# Sequence changes in a minibinder against a nuclear transport factor 2 family protein

The starting design was a 74-residue minibinder that lay with its third and fourth helices against the target, a nuclear transport factor 2 family protein from Planctomycetota. All structures and all effects of sequence changes were predicted by computation, and none was measured.

Target sequence: MTTVEIEEFAEILIQHARDPAVCASDMLFKSRGPTGKRWRASALGGSPEAFAKAIVPDIVDRVMFYLLHAIDDGLLKLSFTASNGKTVDLATETDGLAGWYMGSEGWRASYAKERFVDDFADLK

Starting binder sequence: MSLEELVKKILEGEIDPFEPKTVKEIRKKAKEEFTEELLKKLRKILKDFIDENPKEASLAYAILFILEEVEVED

Predicted structure:
Amino acid sequence: MTTVEIEEFAEILIQHARDPAVCASDMLFKSRGPTGKRWRASALGGSPEAFAKAIVPDIVDRVMFYLLHAIDDGLLKLSFTASNGKTVDLATETDGLAGWYMGSEGWRASYAKERFVDDFADLK
Amino acid sequence: MSLEELVKKILEGEIDPFEPKTVKEIRKKAKEEFTEELLKKLRKILKDFIDENPKEASLAYAILFILEEVEVED
């Protein structure tokens, strides 16, 4: 059993990050957009494992997006203590964690070592 | 108001794309106005906004994800 405060944290995590990401990801299978087209093309062209690998980054990044937005919006009031000992309030020390995560010059682009999808590849 | 006008108002900061009523309105207009040409135009608007306004990129990504939710007809 957990405290009412931990239960509130858990409900926010599920309701504002986990479930929105599942719902959004499920819609991609029938999406008319470029992600849906890419997923269906992958399903036609490969093994079940190859298809699963193609969709993983899109799903992961939706979870990350909604989680970081919940922090940005103040629903999850979190702080981070860096290795230098300084503590920052995540919601107030940036102008948008979710945007920095997703953006073309942001954290995925700068730090990721595993594959992710350029969301605008269809425009090149 | 058209979908394109709604998108521009969101990017100008006048309308919150995370508000449930706004999400539903975007979905409705996207279904009503869907063409491949419109979708591509809107994605160019979103990409240009992100490139010019990296600090506000979450606004554009919120819209981008909702635009992906328009279903293929069976």

Residues belong to the binder unless assigned to the target. On helix 4, Y61 touched target F65, M102, D119 and F120, while the binder's own F65 met target R62, F65 and M102. E68 hydrogen-bonded to target S31 and T35. Helix 3 covered target F120 and L123, with salt bridges from E36 to target K37 and from R43 to target D122. The C-terminal loop made backbone hydrogen bonds with target K30 and R32.

## 1. F34Q, A57H, S58Q

Introducing F34Q, A57H and S58Q sharply lowered predicted affinity. In the starting design, loop residue F34 touched target R32, and A57 and S58 on helix 4 met target G99 and A98. The mutant could not be placed reliably, so crowding by histidine was only a conjecture. The starting design remained the parent sequence.

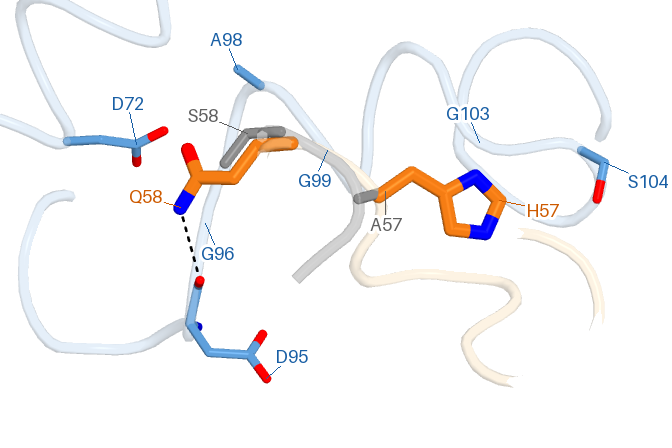
S58Q and A57H near target A98 and G99, with old side chains gray, new ones orange and target residues blue. Here and below, any dashes link polar atoms that lie close in one sampled model; the discussion ignores those that don't recur across predictions.

## 2. E36Q, K47I, K55R

For E36Q, K47I and K55R, the predicted outcome was a large loss of affinity. E36 and K55 had formed salt bridges with target K37 and D95, and K47 had rested on target F120 and L123. Neutral glutamine cannot form a salt bridge, but without a dependable mutant pose the cause stayed unresolved.

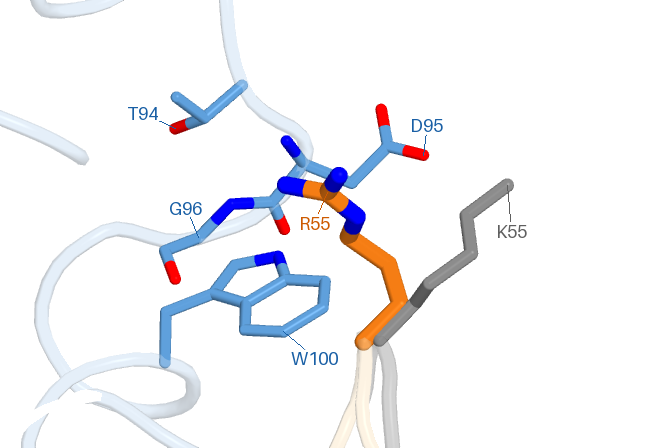
K55R, superposed on the parent pose, near target T94, D95 and W100.

## 3. S58A, A62Q, E71P

Together, S58A, A62Q and E71P were predicted to favor binding. On helix 4, residue 58 shifted its contact from target A98 to target F65. Whereas A62 had only grazed target F65, the longer glutamine hydrogen-bonded to target Y66. Loop residue 71 stayed loosely beside target K30 and R32. The new bond or a loop stiffened by proline may have helped. This mutant became the parent sequence.

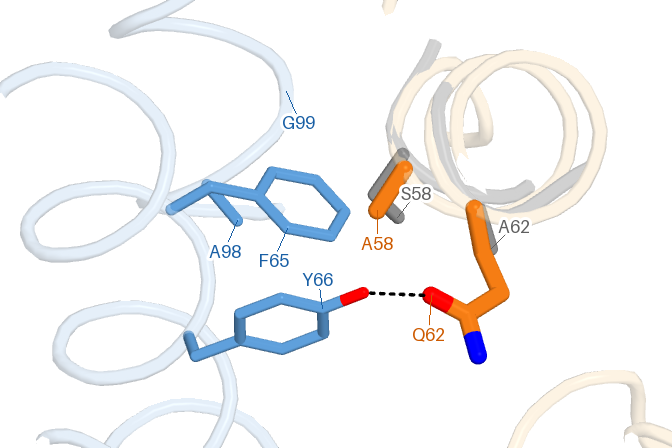
S58A and A62Q near target F65, Y66 and A98.

## 4. I50V, L64M, E68F

Predicted affinity after I50V, L64M and E68F was reduced. The shorter V50 nearly lost contact with target F120, while M64 kept leucine's partners. F68 gave up the hydrogen bonds to target S31 and T35, suggesting that a nonpolar ring suited this polar site poorly, although the other changes may have contributed.

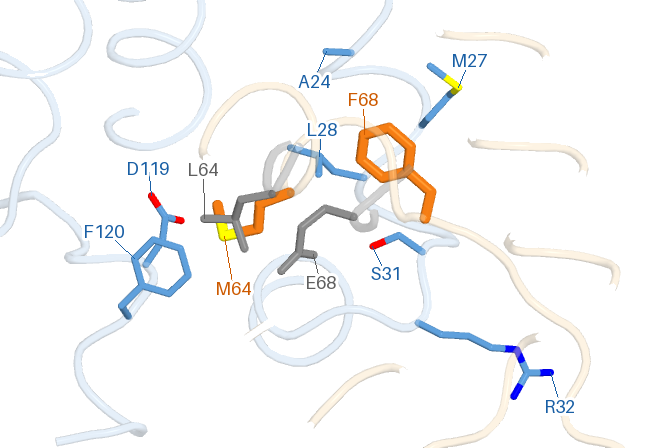
E68F and L64M near target L28, S31, D119 and F120.

## 5. F34Y, F65M, E68D

When F34Y, F65M and E68D were put into the binder, predicted affinity fell. Y34 still touched target R32, but M65 lost contact with target M102. D68 kept hydrogen bonds to target T35 and gained a salt bridge with target R62, while losing the side-chain bond to target S31. Either helix 4 change could have been responsible.

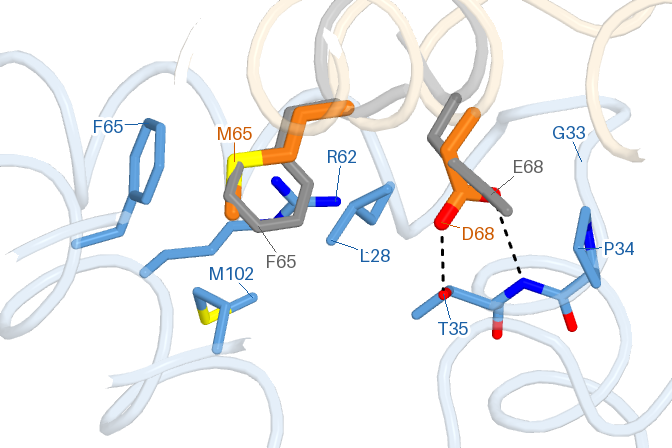
E68D and F65M near target T35, R62 and M102.

## 6. F65M

F65M alone appeared to impair modelled binding. Methionine stayed against target R62 and F65 but exchanged target M102 for target Y66, and Q62 lost its hydrogen bond to that tyrosine. A flat, rigid ring probably fitted this arginine and aromatic surface better than a flexible chain did.

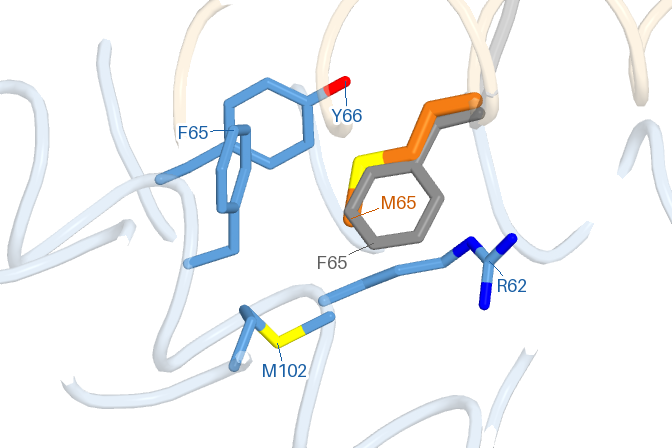
F65M among target R62, F65, Y66 and M102.

## 7. K47L

Introducing K47L greatly lowered predicted affinity. This helix 3 residue moved from target F120 and L123 to target L123 and K124. Despite new salt bridges elsewhere, E36 lost its pairing with target K37, and K40 and R43 lost packing contacts. The long, charged lysine may have seated the helix in a way that branched leucine could not.

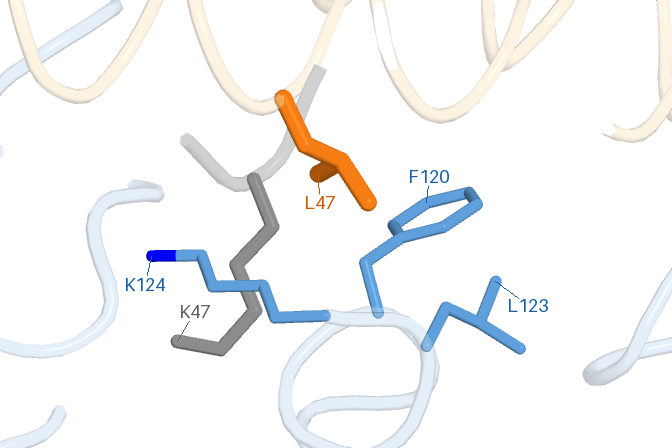
K47L beside target F120, L123 and K124.

## 8. F18Y, F34H, E68N

The prediction for F18Y, F34H and E68N was a loss of affinity. Loop residue Y18 hydrogen-bonded to target H69 but left target F65, and H34 stayed on target R32. N68 kept only its backbone bond to target S31. The shorter, neutral amide seemed a poor substitute for glutamate, though its effect was not isolated.

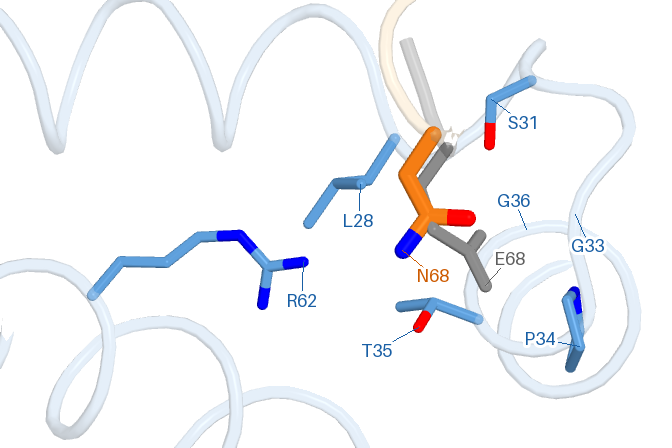
E68N near target S31, G33 and T35.

## 9. L39Q, K47I, Y61K

L39Q, K47I and Y61K strongly disfavored predicted binding, and no trustworthy complex emerged. L39 had been peripheral, whereas K47 had touched target F120 and L123, and Y61 had spanned target F65, M102 and F120. Losing that central ring was a plausible cause, as was replacing K47 again.

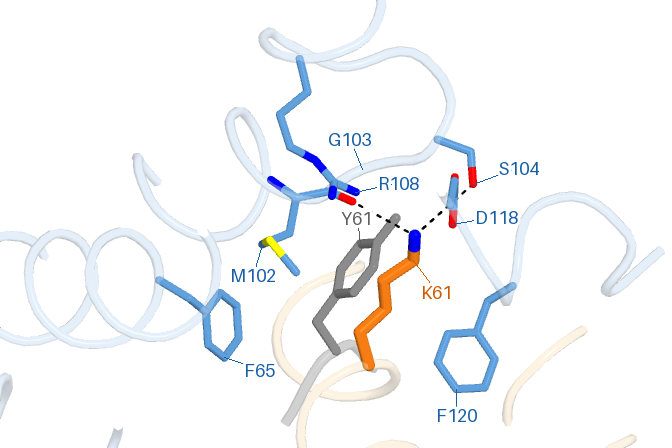
Y61K near target F65, M102, R108 and F120.

## 10. F18L, R27L, L46K

After F18L, R27L and L46K, computed affinity was much reduced. F18 had lain against target F65 and H69, L46 against target F120, and R27 on helix 2 just within reach of target M27. Removing a ring or placing charge on a hydrophobic contact may have been costly, but the mutant's position was too uncertain to tell.

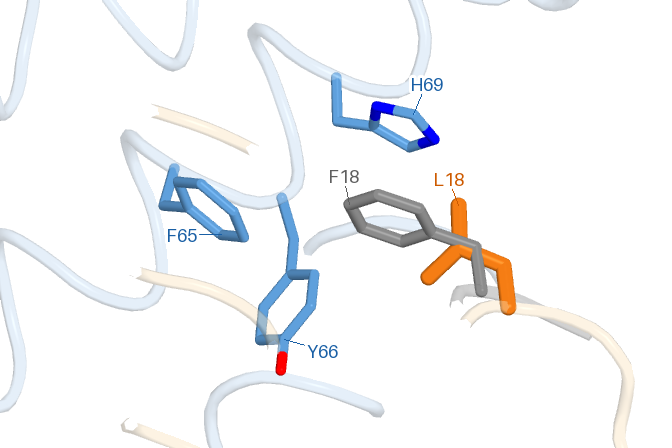
F18L, superposed on the parent pose, near target F65, Y66 and H69.

## 11. K47L, Y61S, V72N

With K47L, Y61S and V72N in the binder, predicted affinity fell steeply. Of tyrosine's partners, the small S61 retained only target F65, losing the hydrogen bond to the target M102 backbone. L47 touched target S104 and F120, and N72 preserved the backbone bond to target K30. Because K47L alone had been very unfavorable, serine's share of the loss was unknown.

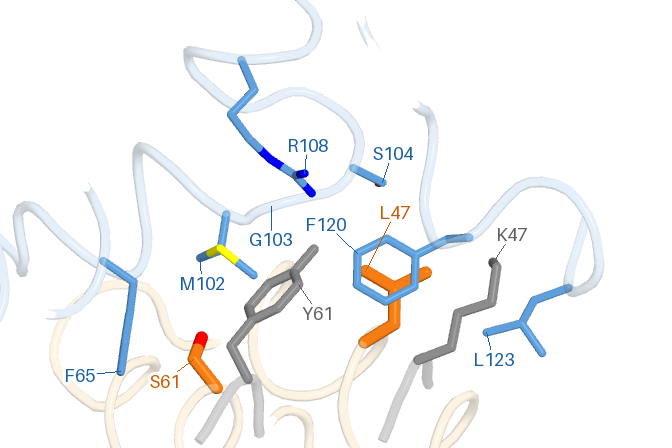
Y61S and K47L near target F65, M102, S104 and F120.

## 12. F34Y, L46W, K55R

F34Y, L46W and K55R appeared to improve modelled binding. Y34 stayed on target R32, and W46 offered target F120 a broad aromatic surface. R55 on helix 4 kept lysine's contact with target D95, reached target G96 and hydrogen-bonded to the backbone of target A91 and T94. The larger ring and arginine's extra hydrogen-bond donors were both plausible contributors. All three changes entered the parent sequence.

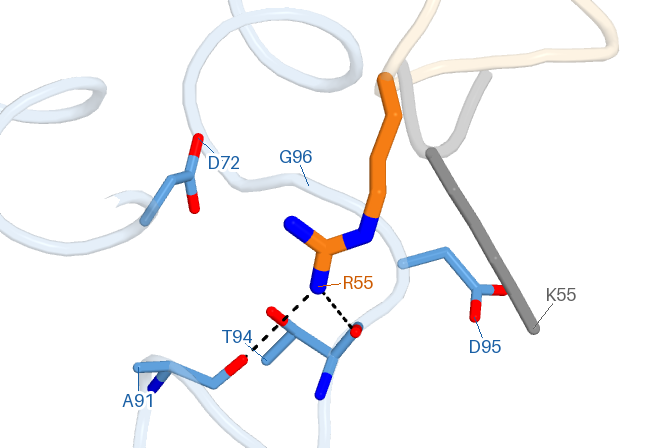
K55R near target A91, T94 and D95, with the earlier binder superposed on the mutant pose.

## 13. E36F, R43F, F65L

Introducing E36F, R43F and F65L lowered predicted affinity substantially. Both new phenylalanines touched target L123, but helix 3 forfeited its salt bridges with target K37 and D122 and its hydrogen bond to the target D119 backbone. L65 retained only target F65. Added hydrophobic contact apparently could not offset these combined losses.

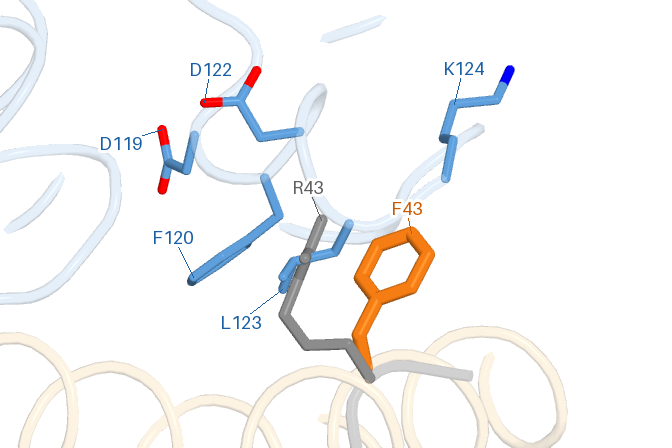
R43F near target D119, F120, D122 and L123.

## 14. R55K, A58Y, Q62E

For R55K, A58Y and Q62E, a large loss of affinity was predicted. Y58 reached target F65 and H69, but K55 lacked arginine's bonds to the target backbone, and E62 no longer bonded to target Y66. The substitutions at 55 and 62 may have broken these bonds directly, or the rigid tyrosine may have displaced helix 4.

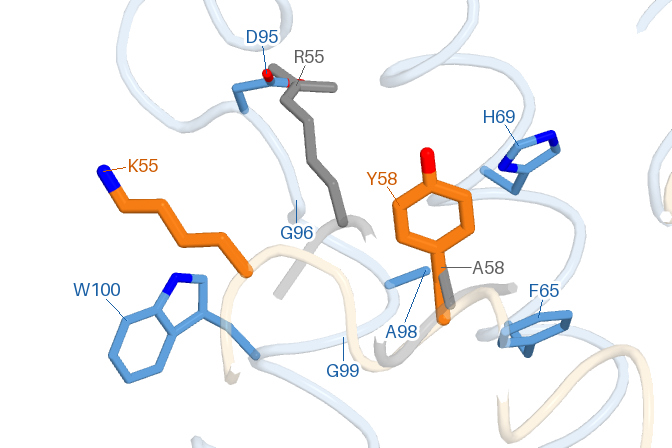
R55K and A58Y near target F65, H69, D95 and G96.

## 15. D51T, Y61F, Q62N

D51T, Y61F and Q62N were predicted to disfavor binding strongly. Loop residue D51 had hydrogen-bonded to the backbone of target S104 and E105, whereas threonine made no lasting contact. F61 preserved the packing but, lacking a hydroxyl, lost the bond to target M102. The shorter N62 missed target Y66. Together, these losses suggested that packing alone was insufficient here.

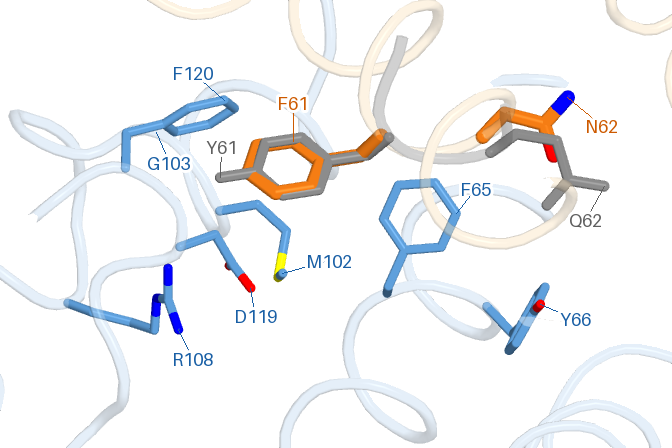
Y61F and Q62N near target F65, Y66, M102 and D119.

## 16. F18Q, D51Y, L64H

Expected affinity after F18Q, D51Y and L64H was greatly reduced. Q18 kept target H69 but lost target F65 and Y66. Y51 bonded to target S104 without aspartate's links to the target backbone, and H64 brought a polar ring against target D119 and F120. Poorer aromatic packing and lost backbone bonds may both have mattered.

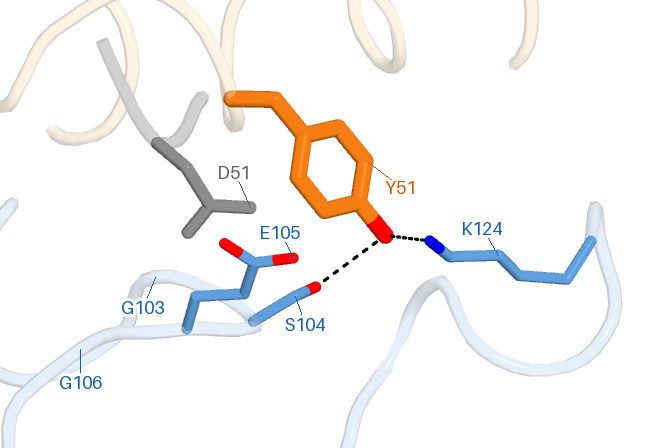
D51Y near target S104, E105 and K124.

## 17. A58M

When A58M was put into the binder, predicted affinity rose. Alanine had scarcely reached the target, whereas methionine extended from helix 4 to target F65, H69, D72 and A98. Its flexible, nonpolar chain probably filled unused space, outweighing the loss of the R55 bond to target A91. Glutamine and tyrosine had appeared here only alongside other changes, preventing direct comparison. A58M joined the parent sequence.

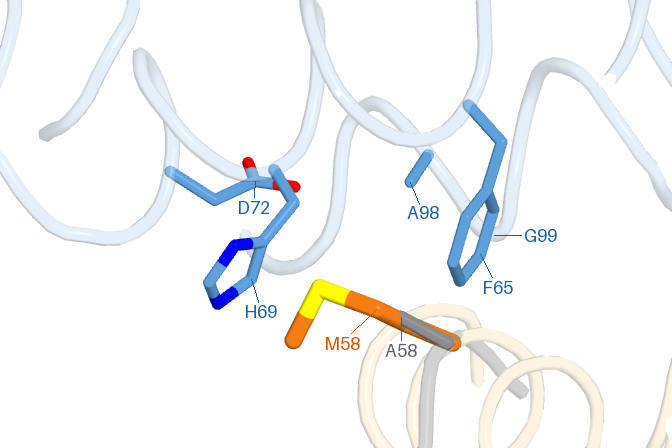
A58M among target F65, H69, D72 and A98.

## 18. P71A

P71A appeared to weaken predicted binding. In the parent sequence, the P71 backbone hydrogen-bonded to target R32, whereas alanine only brushed target S31, R32 and G33. Proline may have held the C-terminal loop in a suitable shape, although more distant contacts also shifted.

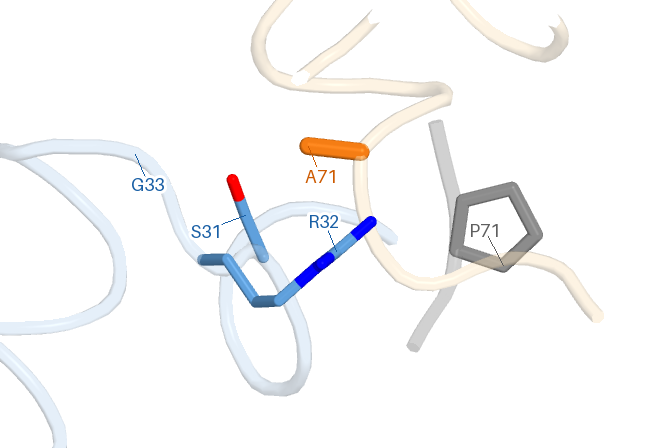
P71A near target S31, R32 and G33, with the parent superposed on the mutant pose.

## 19. F65G

Introducing F65G sharply lowered computed affinity. The ring had covered target R62, F65 and Y66, while glycine made only marginal contact with target R62. Hydrogen bonds from Y61 to target D119 and from E68 to target S31 also disappeared. Glycine probably left a cavity and loosened helix 4, consistent with a greater penalty than methionine had incurred.

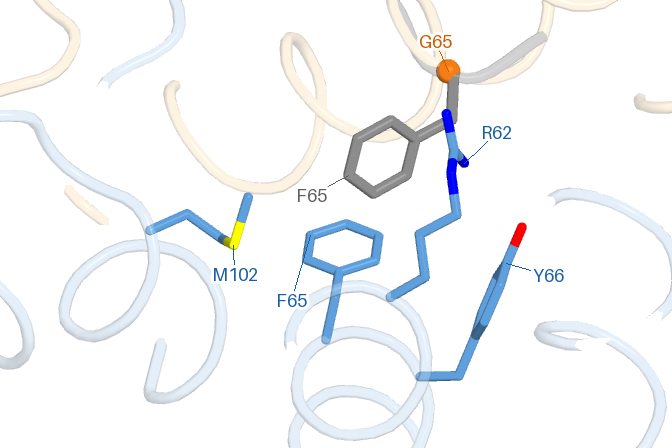
F65G near target R62, F65, Y66 and M102.

## Final design and the target's preferences

Mutant 17 was the best design, carrying F34Y, L46W, K55R, S58M, A62Q and E71P relative to the start. Its interface was modelled with confidence, and its predicted binding was far better than that of the starting design.

Final binder sequence: MSLEELVKKILEGEIDPFEPKTVKEIRKKAKEEYTEELLKKLRKIWKDFIDENPREAMLAYQILFILEEVPVED

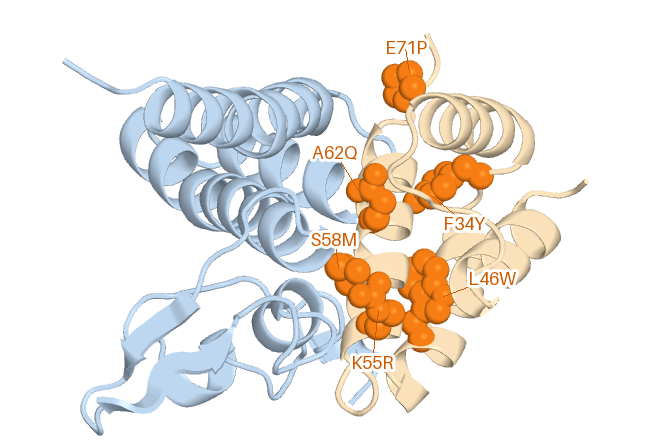
The final complex, with the target pale blue, the binder pale orange and side chains that differ from the start as orange spheres.

The predictions favored a helix 4 that covered the surface around target F65 with methionine at 58, tyrosine at 61 and phenylalanine at 65, flanked by loop residue F18. Around target F120 and L123, they favored the long, basic R43 and K47, accompanied by hydrophobic W46 and I50. The preferred polar contacts ran from E36 to target K37, D51 to the target S104 and E105 backbone, Q62 to target Y66, and E68 to target S31 and T35. R55 beside target D95 and P71 beside target R32 completed the edges.

Single changes directly supported K47, M58, F65 and P71, while the other preferences rested on combined changes and modelled contacts. The predictions argued against removing the ring at 65, placing leucine at 47 or relaxing the proline at 71 to alanine. More tentatively, they disfavored trading salt bridges for hydrophobic bulk and shortening side chains that reached a hydrogen-bond partner.